# Tuning a minibinder against a Hyphomicrobiales protein

The target is a protein from Hyphomicrobiales annotated as RNA signal recognition particle, and the sequence used here may be one domain of it. Its binding site combines helical and loop surfaces with a small part of a strand.

Target sequence: MFISGWVVPVPTDKREEFKKWAEVSVAFFKENGAIDAVNGWGDYVPDGQLTSLPMAVKLQPGETVVFGWIVWPDKETNDRTMQAMMVDPRFGPEQNPMPADGKRIIFGGFSLLNRM

Starting minibinder, 66 residues: EPPLTWKERKELHPQIQRDLRRYVAEQGIEVSEAEFDRLLGAGVMTVLRGYNVPPPAEEIVREVLR

Predicted complex (target, then binder):
């Protein structure tokens, strides 16, 4: 199994708008073979001293950290799904803009070490 | 710079693919189809994040195949 994960700075007053966007994206990921997909709205996210999630995304005043991930059957399914997302009208920047600055997203792919 | 429309953005997918195919051929880099999908996915992610131009193929290859 393969995990793709992200940290997103989202304007706090756009929590419900982000939730609606995320519901469309989670449905799309599951349609394309995702085993699981979640987004968490920041509750306790320390500012840190040396490093932190807020530092990593250059969190601004009035923003909340979102942490999320997708569990895929394999890496190839993730790779193809991101290509499909780019050309799907459900994610058009006019039709369904993500209510956040995508340029400050950090993300990566991870081989599954364990799942209990 | 204004964000791309959906129509403009989707046209970048075949452009990234062509640029990557050209670059790996010119450099004599052999990639499997799975490795190529990884390269293409990486280029697509830059555009999905809101950048109006994908990174150059050289940068994608360097980042993914290092």
């Amino acid at each position: 199994m393969f995990i793709s994960g992200w940290v997103v700075p989202v304007p706090t007053d756009k929590r419900e708008e982000f939730k609606k966007w995320a519901e469309v994206s989670v449905a799309f990921f599951k349609e394309n073979g995702a085993i699981d997909a979640v987004n968490g709205w920041g509750d306790y996210v320390p500012d840190g001293q040396l490093t932190s999630l807020p530092m990593a995304v250059k969190l601004q005043p009035g923003e909340t950290v979102v942490f999320g991930w997708i569990v895929w059957p394999d890496k190839e399914t993730n790779d193809r799904t991101m290509q499909a997302m780019m050309v799907d009208p459900r994610f058009g920047p006019e039709q369904n803009p993500m209510p956040a600055d995508g340029k400050r997203i950090i993300f990566g792919g991870f081989s599954l070490l364990n799942r209990m | 710079e204004p964000p791309l429309t959906w129509k403009e953005r989707k046209e970048l997918h075949p452009q990234i693919q062509r640029d990557l195919r050209r670059y790996v051929a010119e450099q004599g880099i052999e990639v499997s189809e799975a490795e190529f999908d990884r390269l293409l996915g990486a280029g697509v992610m830059t555009v999905l994040r809101g950048y109006n131009v994908p990174p150059p193929a050289e940068e994608i290859v360097r980042e993914v195949l290092r």

On the target, the site runs from helical Lys75 through Val87 into a loop spanning Asp88 to Gln95, with another patch from Gly102 to Phe107. The binder faces it mainly with helices 1 and 2. All structures and binding outcomes here come from computation, and none has been measured.

Each variant mutates the working design, meaning the best binder so far, and is compared with it.

## Helix 2 and the target's helical face

What does Leu40Lys/Val44Leu do? Both positions lie in helix 2, where Leu40 rests against target Gln83, and Val44 against Gln83 and Met86.

Prediction: A large loss. The complex cannot be modelled with confidence, so there are no new contacts to interpret. A charge at 40 or extra bulk at 44 may disrupt a close fit, but their effects cannot be separated.

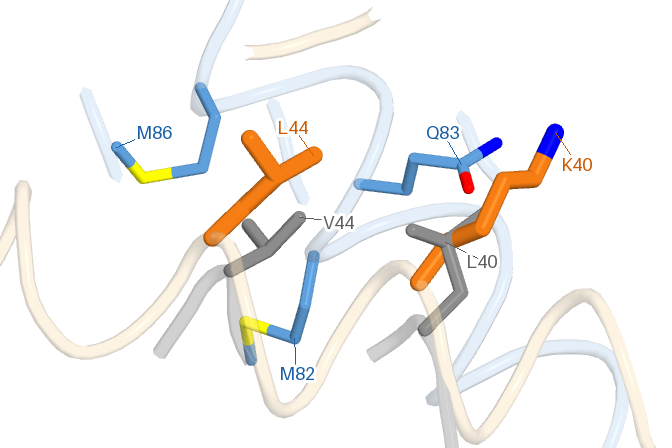
Leu40Lys/Val44Leu, with old side chains in gray, new ones in orange, and target Met82, Gln83 and Met86 in blue. Dashes in these pictures mark polar contacts in a single prediction; the text counts only contacts that most of the models share.

How does the charge reversal Arg38Glu fare? Arg38, in helix 2, touches target Asp79 and sits near the positive charge of target Lys75.

Prediction: The variant outperforms in silico and becomes the working design. Glu38 lies against target Lys75 and forms a salt bridge with it. Replacing repulsion with attraction probably helps in this setting.

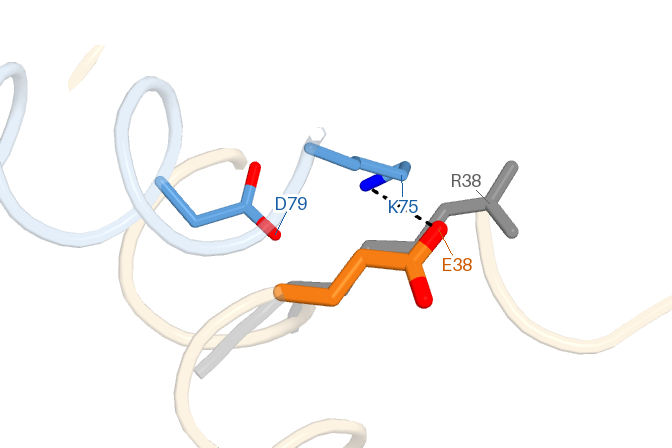
Arg38Glu beside target Lys75 and Asp79.

What follows from Glu38Ile/Tyr51Phe? Glu38 pairs with target Lys75, while Tyr51, in a binder loop, leans on target Lys103.

Prediction: The effect is strongly negative, and no reliable binding arrangement emerges. Placing a nonpolar side chain among charged target residues is a plausible cause, although the mutation at 38 is not tested alone.

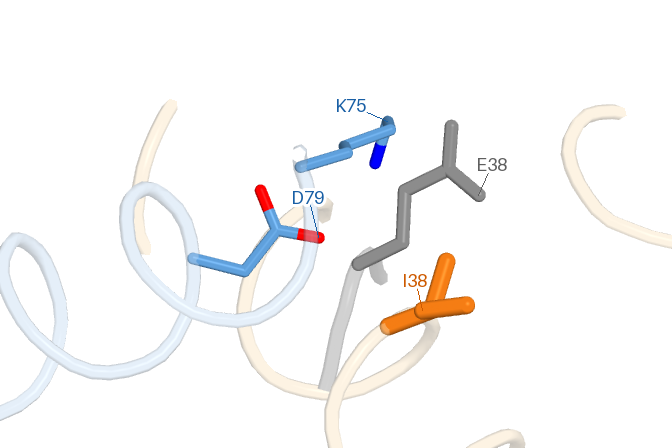
Glu38Ile with target Lys75 and Asp79.

What about Gly41Val/Gly43Ala/Tyr51Phe? In helix 2, Gly41 only grazes target Asp79 and Gln83, and Gly43 has no lasting target contact. Tyr51 touches target Lys103.

Prediction: A gain, and all three mutations are carried forward. Val41 settles against target Asp79, Ala43 stays off the interface, and Phe51 keeps the Lys103 contact.

Elsewhere, binder Pro3 and Arg9 reach target Pro93, and binder Thr5 reaches Glu94. Binder Trp6 leaves target Gly92 and Pro93, while Arg9 loses its hydrogen bond to the Met86 backbone. Replacing flexible glycines may steady the helix and fill a gap, but the credit belongs to the set.

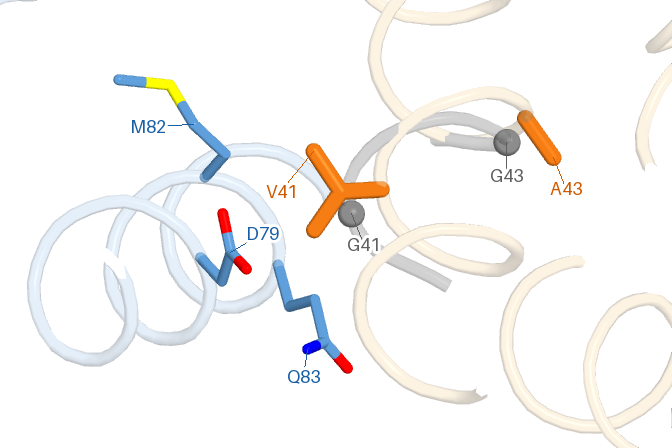
Gly41Val/Gly43Ala with target Asp79, Met82 and Gln83.

## Helix 1 and the surface around target Met86

How does His13Leu compare? His13, in helix 1, hydrogen-bonds to target Gln83 and touches Met86 and Val87.

Prediction: Essentially no change, so the working design stays. Leu13 keeps the nonpolar contacts without the hydrogen bond, suggesting that this bond is dispensable. Binder Val44 gains target Met82, while binder Pro3, Thr5 and Arg9 lose their contacts at target Pro93 and Glu94.

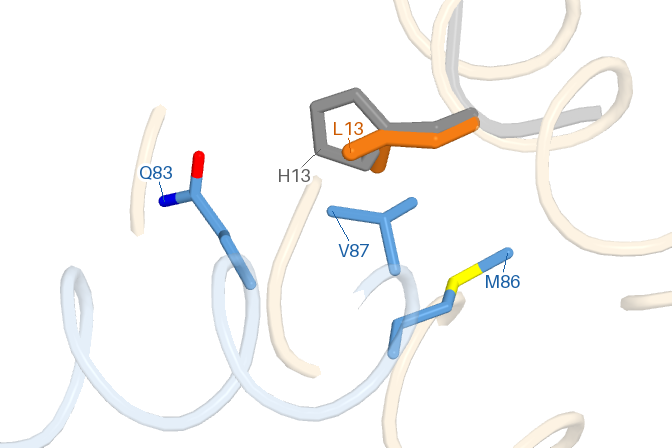
His13Leu beside target Gln83, Met86 and Val87.

What happens with His13Tyr/Leu48Trp? His13 meets target Gln83, Met86 and Val87, and Leu48, in helix 2, covers target Met85 and Met86.

Prediction: This pair underperforms in silico. Tyr13 still bonds to target Gln83 and touches Val87, while Trp48 contacts target Trp21, Met85 and Phe91. Both leave Met86, as does binder Leu12. Binder Asp37 gains a hydrogen bond to Gln83, but Glu38 nears the like charge of target Asp79. The larger rings may be lifting the binder off Met86.

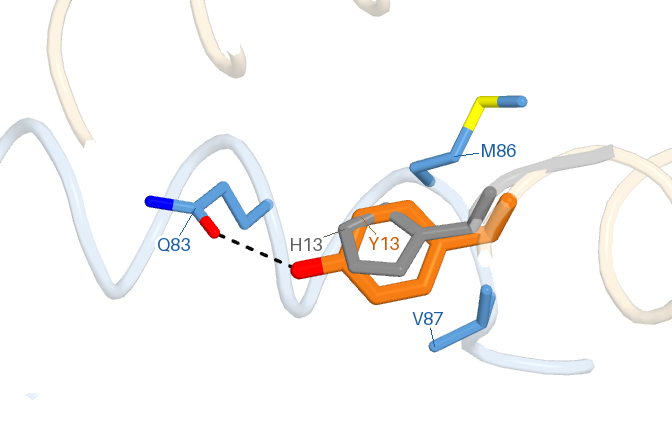
His13Tyr with target Gln83, Met86 and Val87.

What is the effect of Pro14Ala? Pro14 sits within helix 1 and makes no consistent contact with the target.

Prediction: A large loss. Ala14 also stays off the target. Binder Trp6 loses its backbone hydrogen bond to target Glu94, and binder Arg9 trades contact with Pro93 for a bond to the Met86 backbone. Proline often bends a helix, so it may angle the start of helix 1 toward the target's loop.

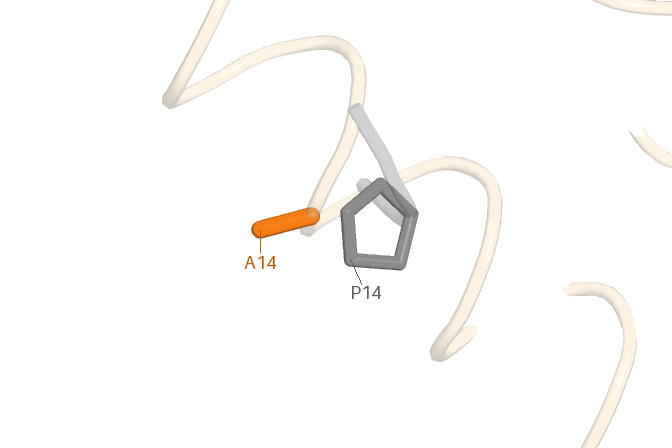
Pro14Ala, with no target residue near enough to be drawn.

Where does Thr5Tyr/His13Tyr lead? Thr5, in the loop before helix 1, touches target Glu94. His13 bonds to target Gln83 and contacts Met86 and Val87.

Prediction: The variant underperforms in silico by a wide margin. Both tyrosines retain the old partners, but binder Trp6 again loses its backbone bond to target Glu94. Added bulk at either position may shift helix 1.

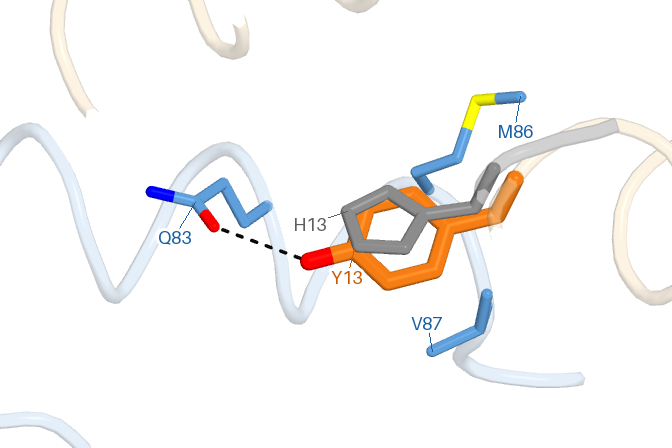
His13Tyr near target Gln83, Met86 and Val87.

## Both helices along the site

How does Trp6His/His13Leu/Glu38Arg perform? Trp6, in helix 1, touches target Asp88 and Pro89, bonds to the Val87 backbone, and uses its own backbone to bond to Glu94. His13 meets target Gln83, Met86 and Val87, and Glu38 pairs with target Lys75.

Prediction: The effect is about neutral, and nothing is carried forward. His6 preserves the hydrogen bonds and loop contacts, Leu13 touches target Met86 and Val87, and Arg38 touches Lys75 without a salt bridge. Binder Asp37 gains a bond to target Gln83, and binder Val44 reaches Met82. Either other changes compensate, or the salt bridge matters less in this background.

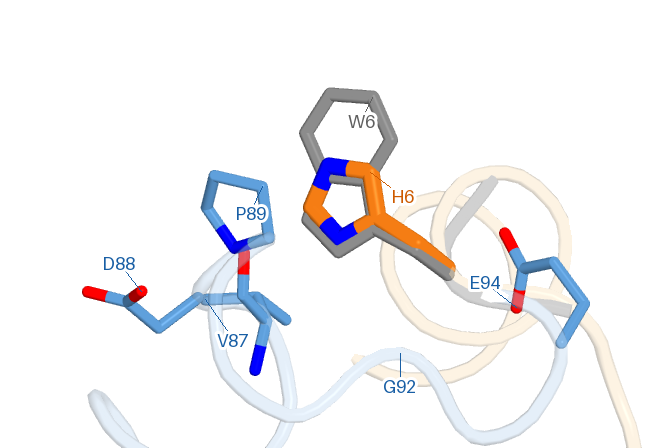
Trp6His with target Val87, Asp88, Pro89, Gly92 and Glu94.

What comes of His13Leu/Leu40Val? Both original residues contact target Gln83, with His13 also touching Met86 and Val87.

Prediction: The effect is positive, and both mutations join the working design. Leu13 rests on target Met86 and Val87, and Val40 still meets Gln83. Binder Trp6 recovers target Gly92 and Pro93, and Arg9 its bond to the Met86 backbone, while binder Pro3, Thr5 and Arg9 give up contacts at Pro93 and Glu94.

Because His13Leu alone is neutral, the gain points to Leu40Val, at least alongside Leu13. A shorter side chain may let the binder seat more comfortably.

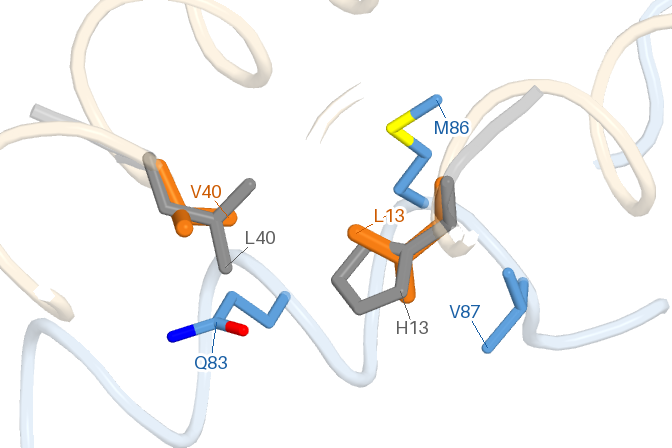
His13Leu/Leu40Val beside target Gln83, Met86 and Val87.

What does Leu12Tyr/Ala34Ser bring? Leu12, in helix 1, lies against target Met86, and Ala34, in helix 2, just brushes target Glu76.

Prediction: A loss. Tyr12 keeps target Met86, and Ser34 only skims Glu76 and Asp79. Binder Trp6 gains a bond to the target's Val87 backbone but leaves Gly92 and Pro93, while binder Pro3 reaches Pro93 and Leu13 reaches Gln83. Tyrosine's bulk or serine's weaker preference for helices could be responsible.

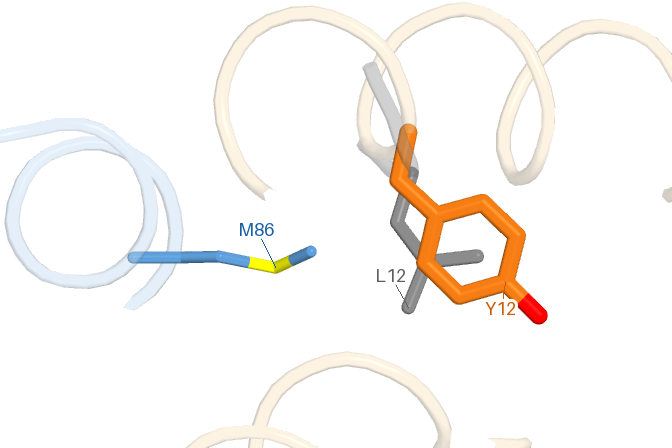
Leu12Tyr next to target Met86.

How does Arg9Asn/Asp37Asn turn out? Arg9, in helix 1, touches target Met86 and hydrogen-bonds to the backbones of Met86 and Phe91. Asp37, in helix 2, bonds to target Gln83.

Prediction: The effect is negative. Asn9 retains the Met86 interactions but not the Phe91 bond, and Asn37 scarcely reaches target Asp79 and Gln83. Binder Trp6 loses target Gly92, Pro93 and the Glu94 bond, although binder Pro3, Thr5 and Ile16 gain contacts. Asparagine is probably too short to bridge as arginine does, and the lost bond at 37 may also contribute.

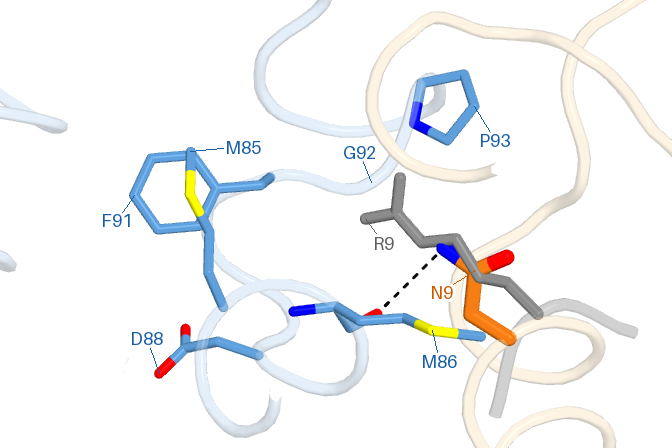
Arg9Asn with target residues including Met86, Phe91 and Pro93.

What about Val44Ala/Leu48Ile/Arg49Asn, all in helix 2? Val44 touches target Met82, Gln83 and Met86, and Leu48 touches Met85 and Met86. Arg49 lies on target Phe107 and bonds to the Lys103 backbone through both its side chain and its backbone.

Prediction: The combination underperforms in silico. Ala44 retains only target Met86, whereas Ile48 keeps its methionine partners. Asn49 holds the backbone-to-backbone bond but loses the side-chain one, and trades target Phe107 for Ile105. Binder Gln17 also loses a bond to target Gln83, while binder Ile16 and Val41 gain contacts. The shorter side chains at 44 and 49 likely cover the surface less well.

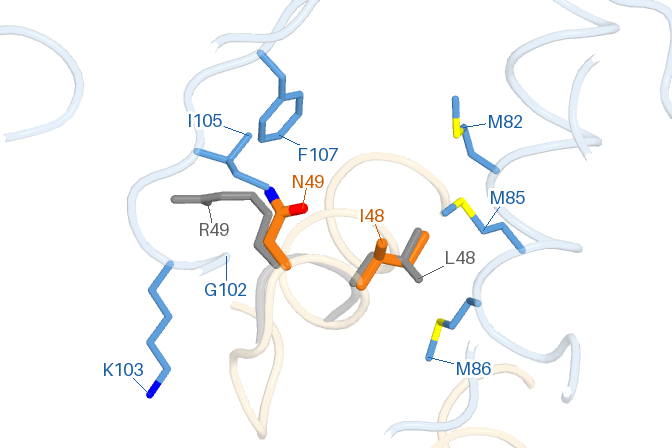
Leu48Ile/Arg49Asn with target residues including Met85, Met86, Lys103, Ile105 and Phe107.

## Around the target's Asp88 to Gln95 loop

What happens with Trp6Phe/Val47Ile? Trp6 lies across target Val87, Asp88, Pro89, Gly92 and Pro93, with its backbone bonded to Glu94. Val47, in helix 2, touches target Met86.

Prediction: The variant outperforms in silico and becomes the working design. Both new residues keep the same partners, and binder Lys10 adds contact with target Val87. Phenylalanine may suit the loop better, or isoleucine may fit Met86 more snugly, but the contacts do not settle which.

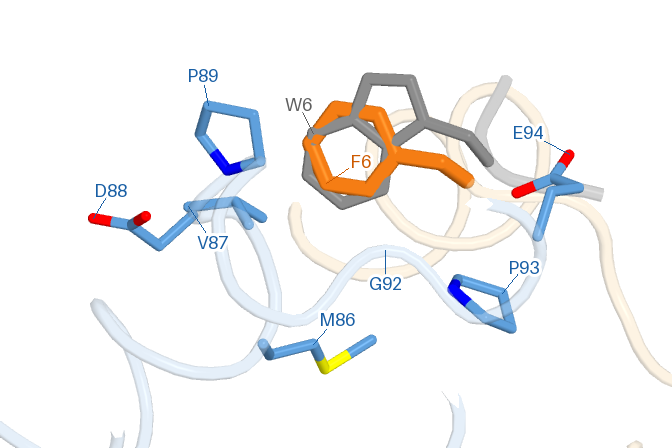
Trp6Phe with target residues including Val87, Pro89, Pro93 and Glu94.

How does Leu4Ile fare? Leu4, in the binder's opening loop, makes only glancing contact with target Pro93.

Prediction: No appreciable change, and the mutation is not kept. Ile4 is just as peripheral, which probably explains why altered branching matters little.

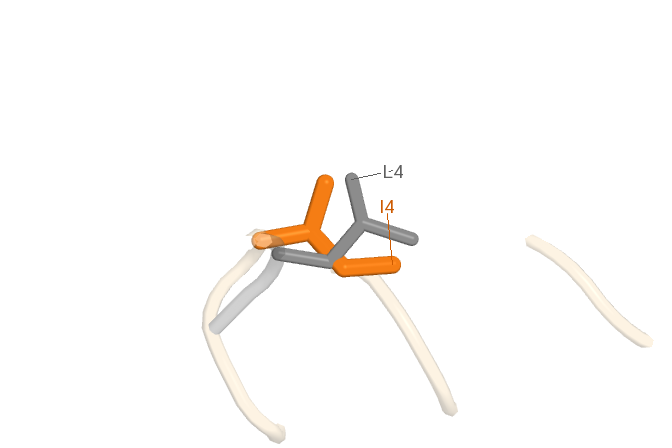
Leu4Ile, with no target residue close enough to show.

What results from Phe6Leu/Asp37Glu? Phe6 covers target Val87, Asp88, Pro89, Gly92 and Pro93 and bonds through its backbone to Glu94. Asp37 bonds to target Gln83.

Prediction: The variant roughly ties in silico and is set aside. Leu6 touches only target Val87 and Pro89 but keeps the Glu94 bond, and Glu37 still bonds to Gln83. Binder Pro3 reaches target Pro93, and binder Glu38 is no longer close to the like charge of Asp79. These shifts may offset leucine's smaller footprint.

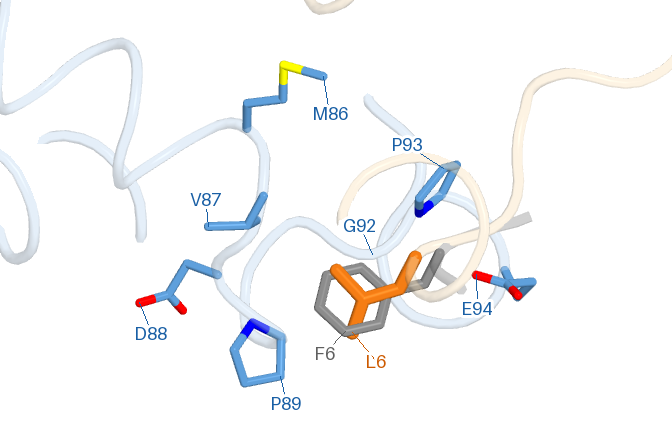
Phe6Leu with target residues including Val87, Pro89 and Glu94.

What does Arg9Glu/Phe51Tyr do? Arg9 bonds to the backbones of target Met86 and Phe91 and touches Met86 and Pro93. Phe51 rests on target Lys103.

Prediction: A loss. Glu9 retains only the Pro93 contact, while Tyr51 still meets Lys103. A charged glutamate side chain cannot donate hydrogen bonds to backbone carbonyls, which is a likely explanation, though the two mutations are not separated.

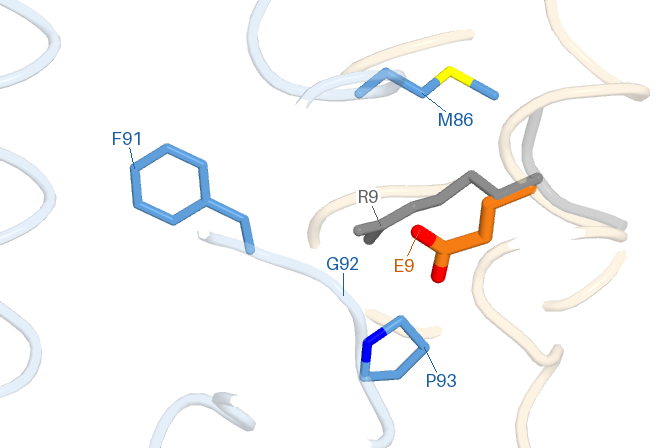
Arg9Glu beside target Met86, Phe91, Gly92 and Pro93.

## The whole interface

The best design overall is the one produced by Trp6Phe/Val47Ile. It carries Trp6Phe/His13Leu/Arg38Glu/Leu40Val/Gly41Val/Gly43Ala/Val47Ile/Tyr51Phe, shows a large predicted gain over the start, and has a confidently modelled interface.

Final sequence: EPPLTFKERKELLPQIQRDLRRYVAEQGIEVSEAEFDELVVAAVMTILRGFNVPPPAEEIVREVLR

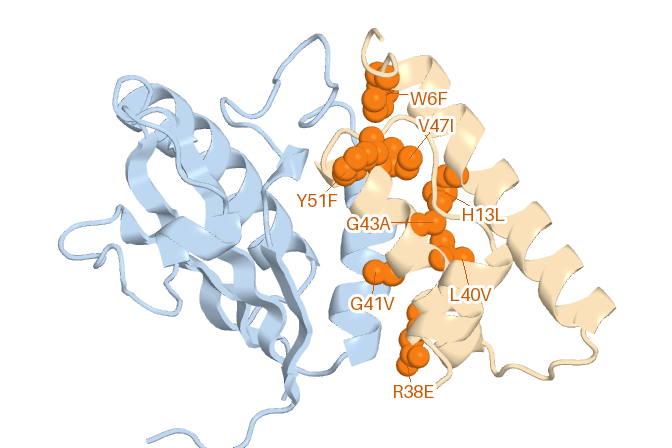
The final complex, with the target pale blue, the binder pale orange, and side chains that differ from the start as orange spheres.

The predictions favor a close nonpolar fit around target Met86, supplied by binder Leu12, Leu13, Val44, Ile47 and Leu48, with Met45 covering target Met82 and Phe107. Nearby, they favor a compact valine at binder position 40, along with Val41, Ala43 and Phe51 as a set.

At the target's loop, they favor binder Arg9 as a long hydrogen-bond donor and a backbone bond from binder position 6 to Glu94. That position accepts several side chains, including phenylalanine, but every variant seen to shed the bond underperforms. Along helix 2, they favor Arg49 against target Lys103 and Phe107, an acidic residue at 37 for target Gln83, and, depending on background, Glu38 opposite target Lys75.

The predictions argue most directly against replacing binder Pro14 with alanine, even though it lies off the interface. Evidence from combined mutations also discourages large aromatics at binder positions 12, 13 and 48, lysine at 40 together with leucine at 44, isoleucine at 38, and shorter side chains at 9, 44 and 49.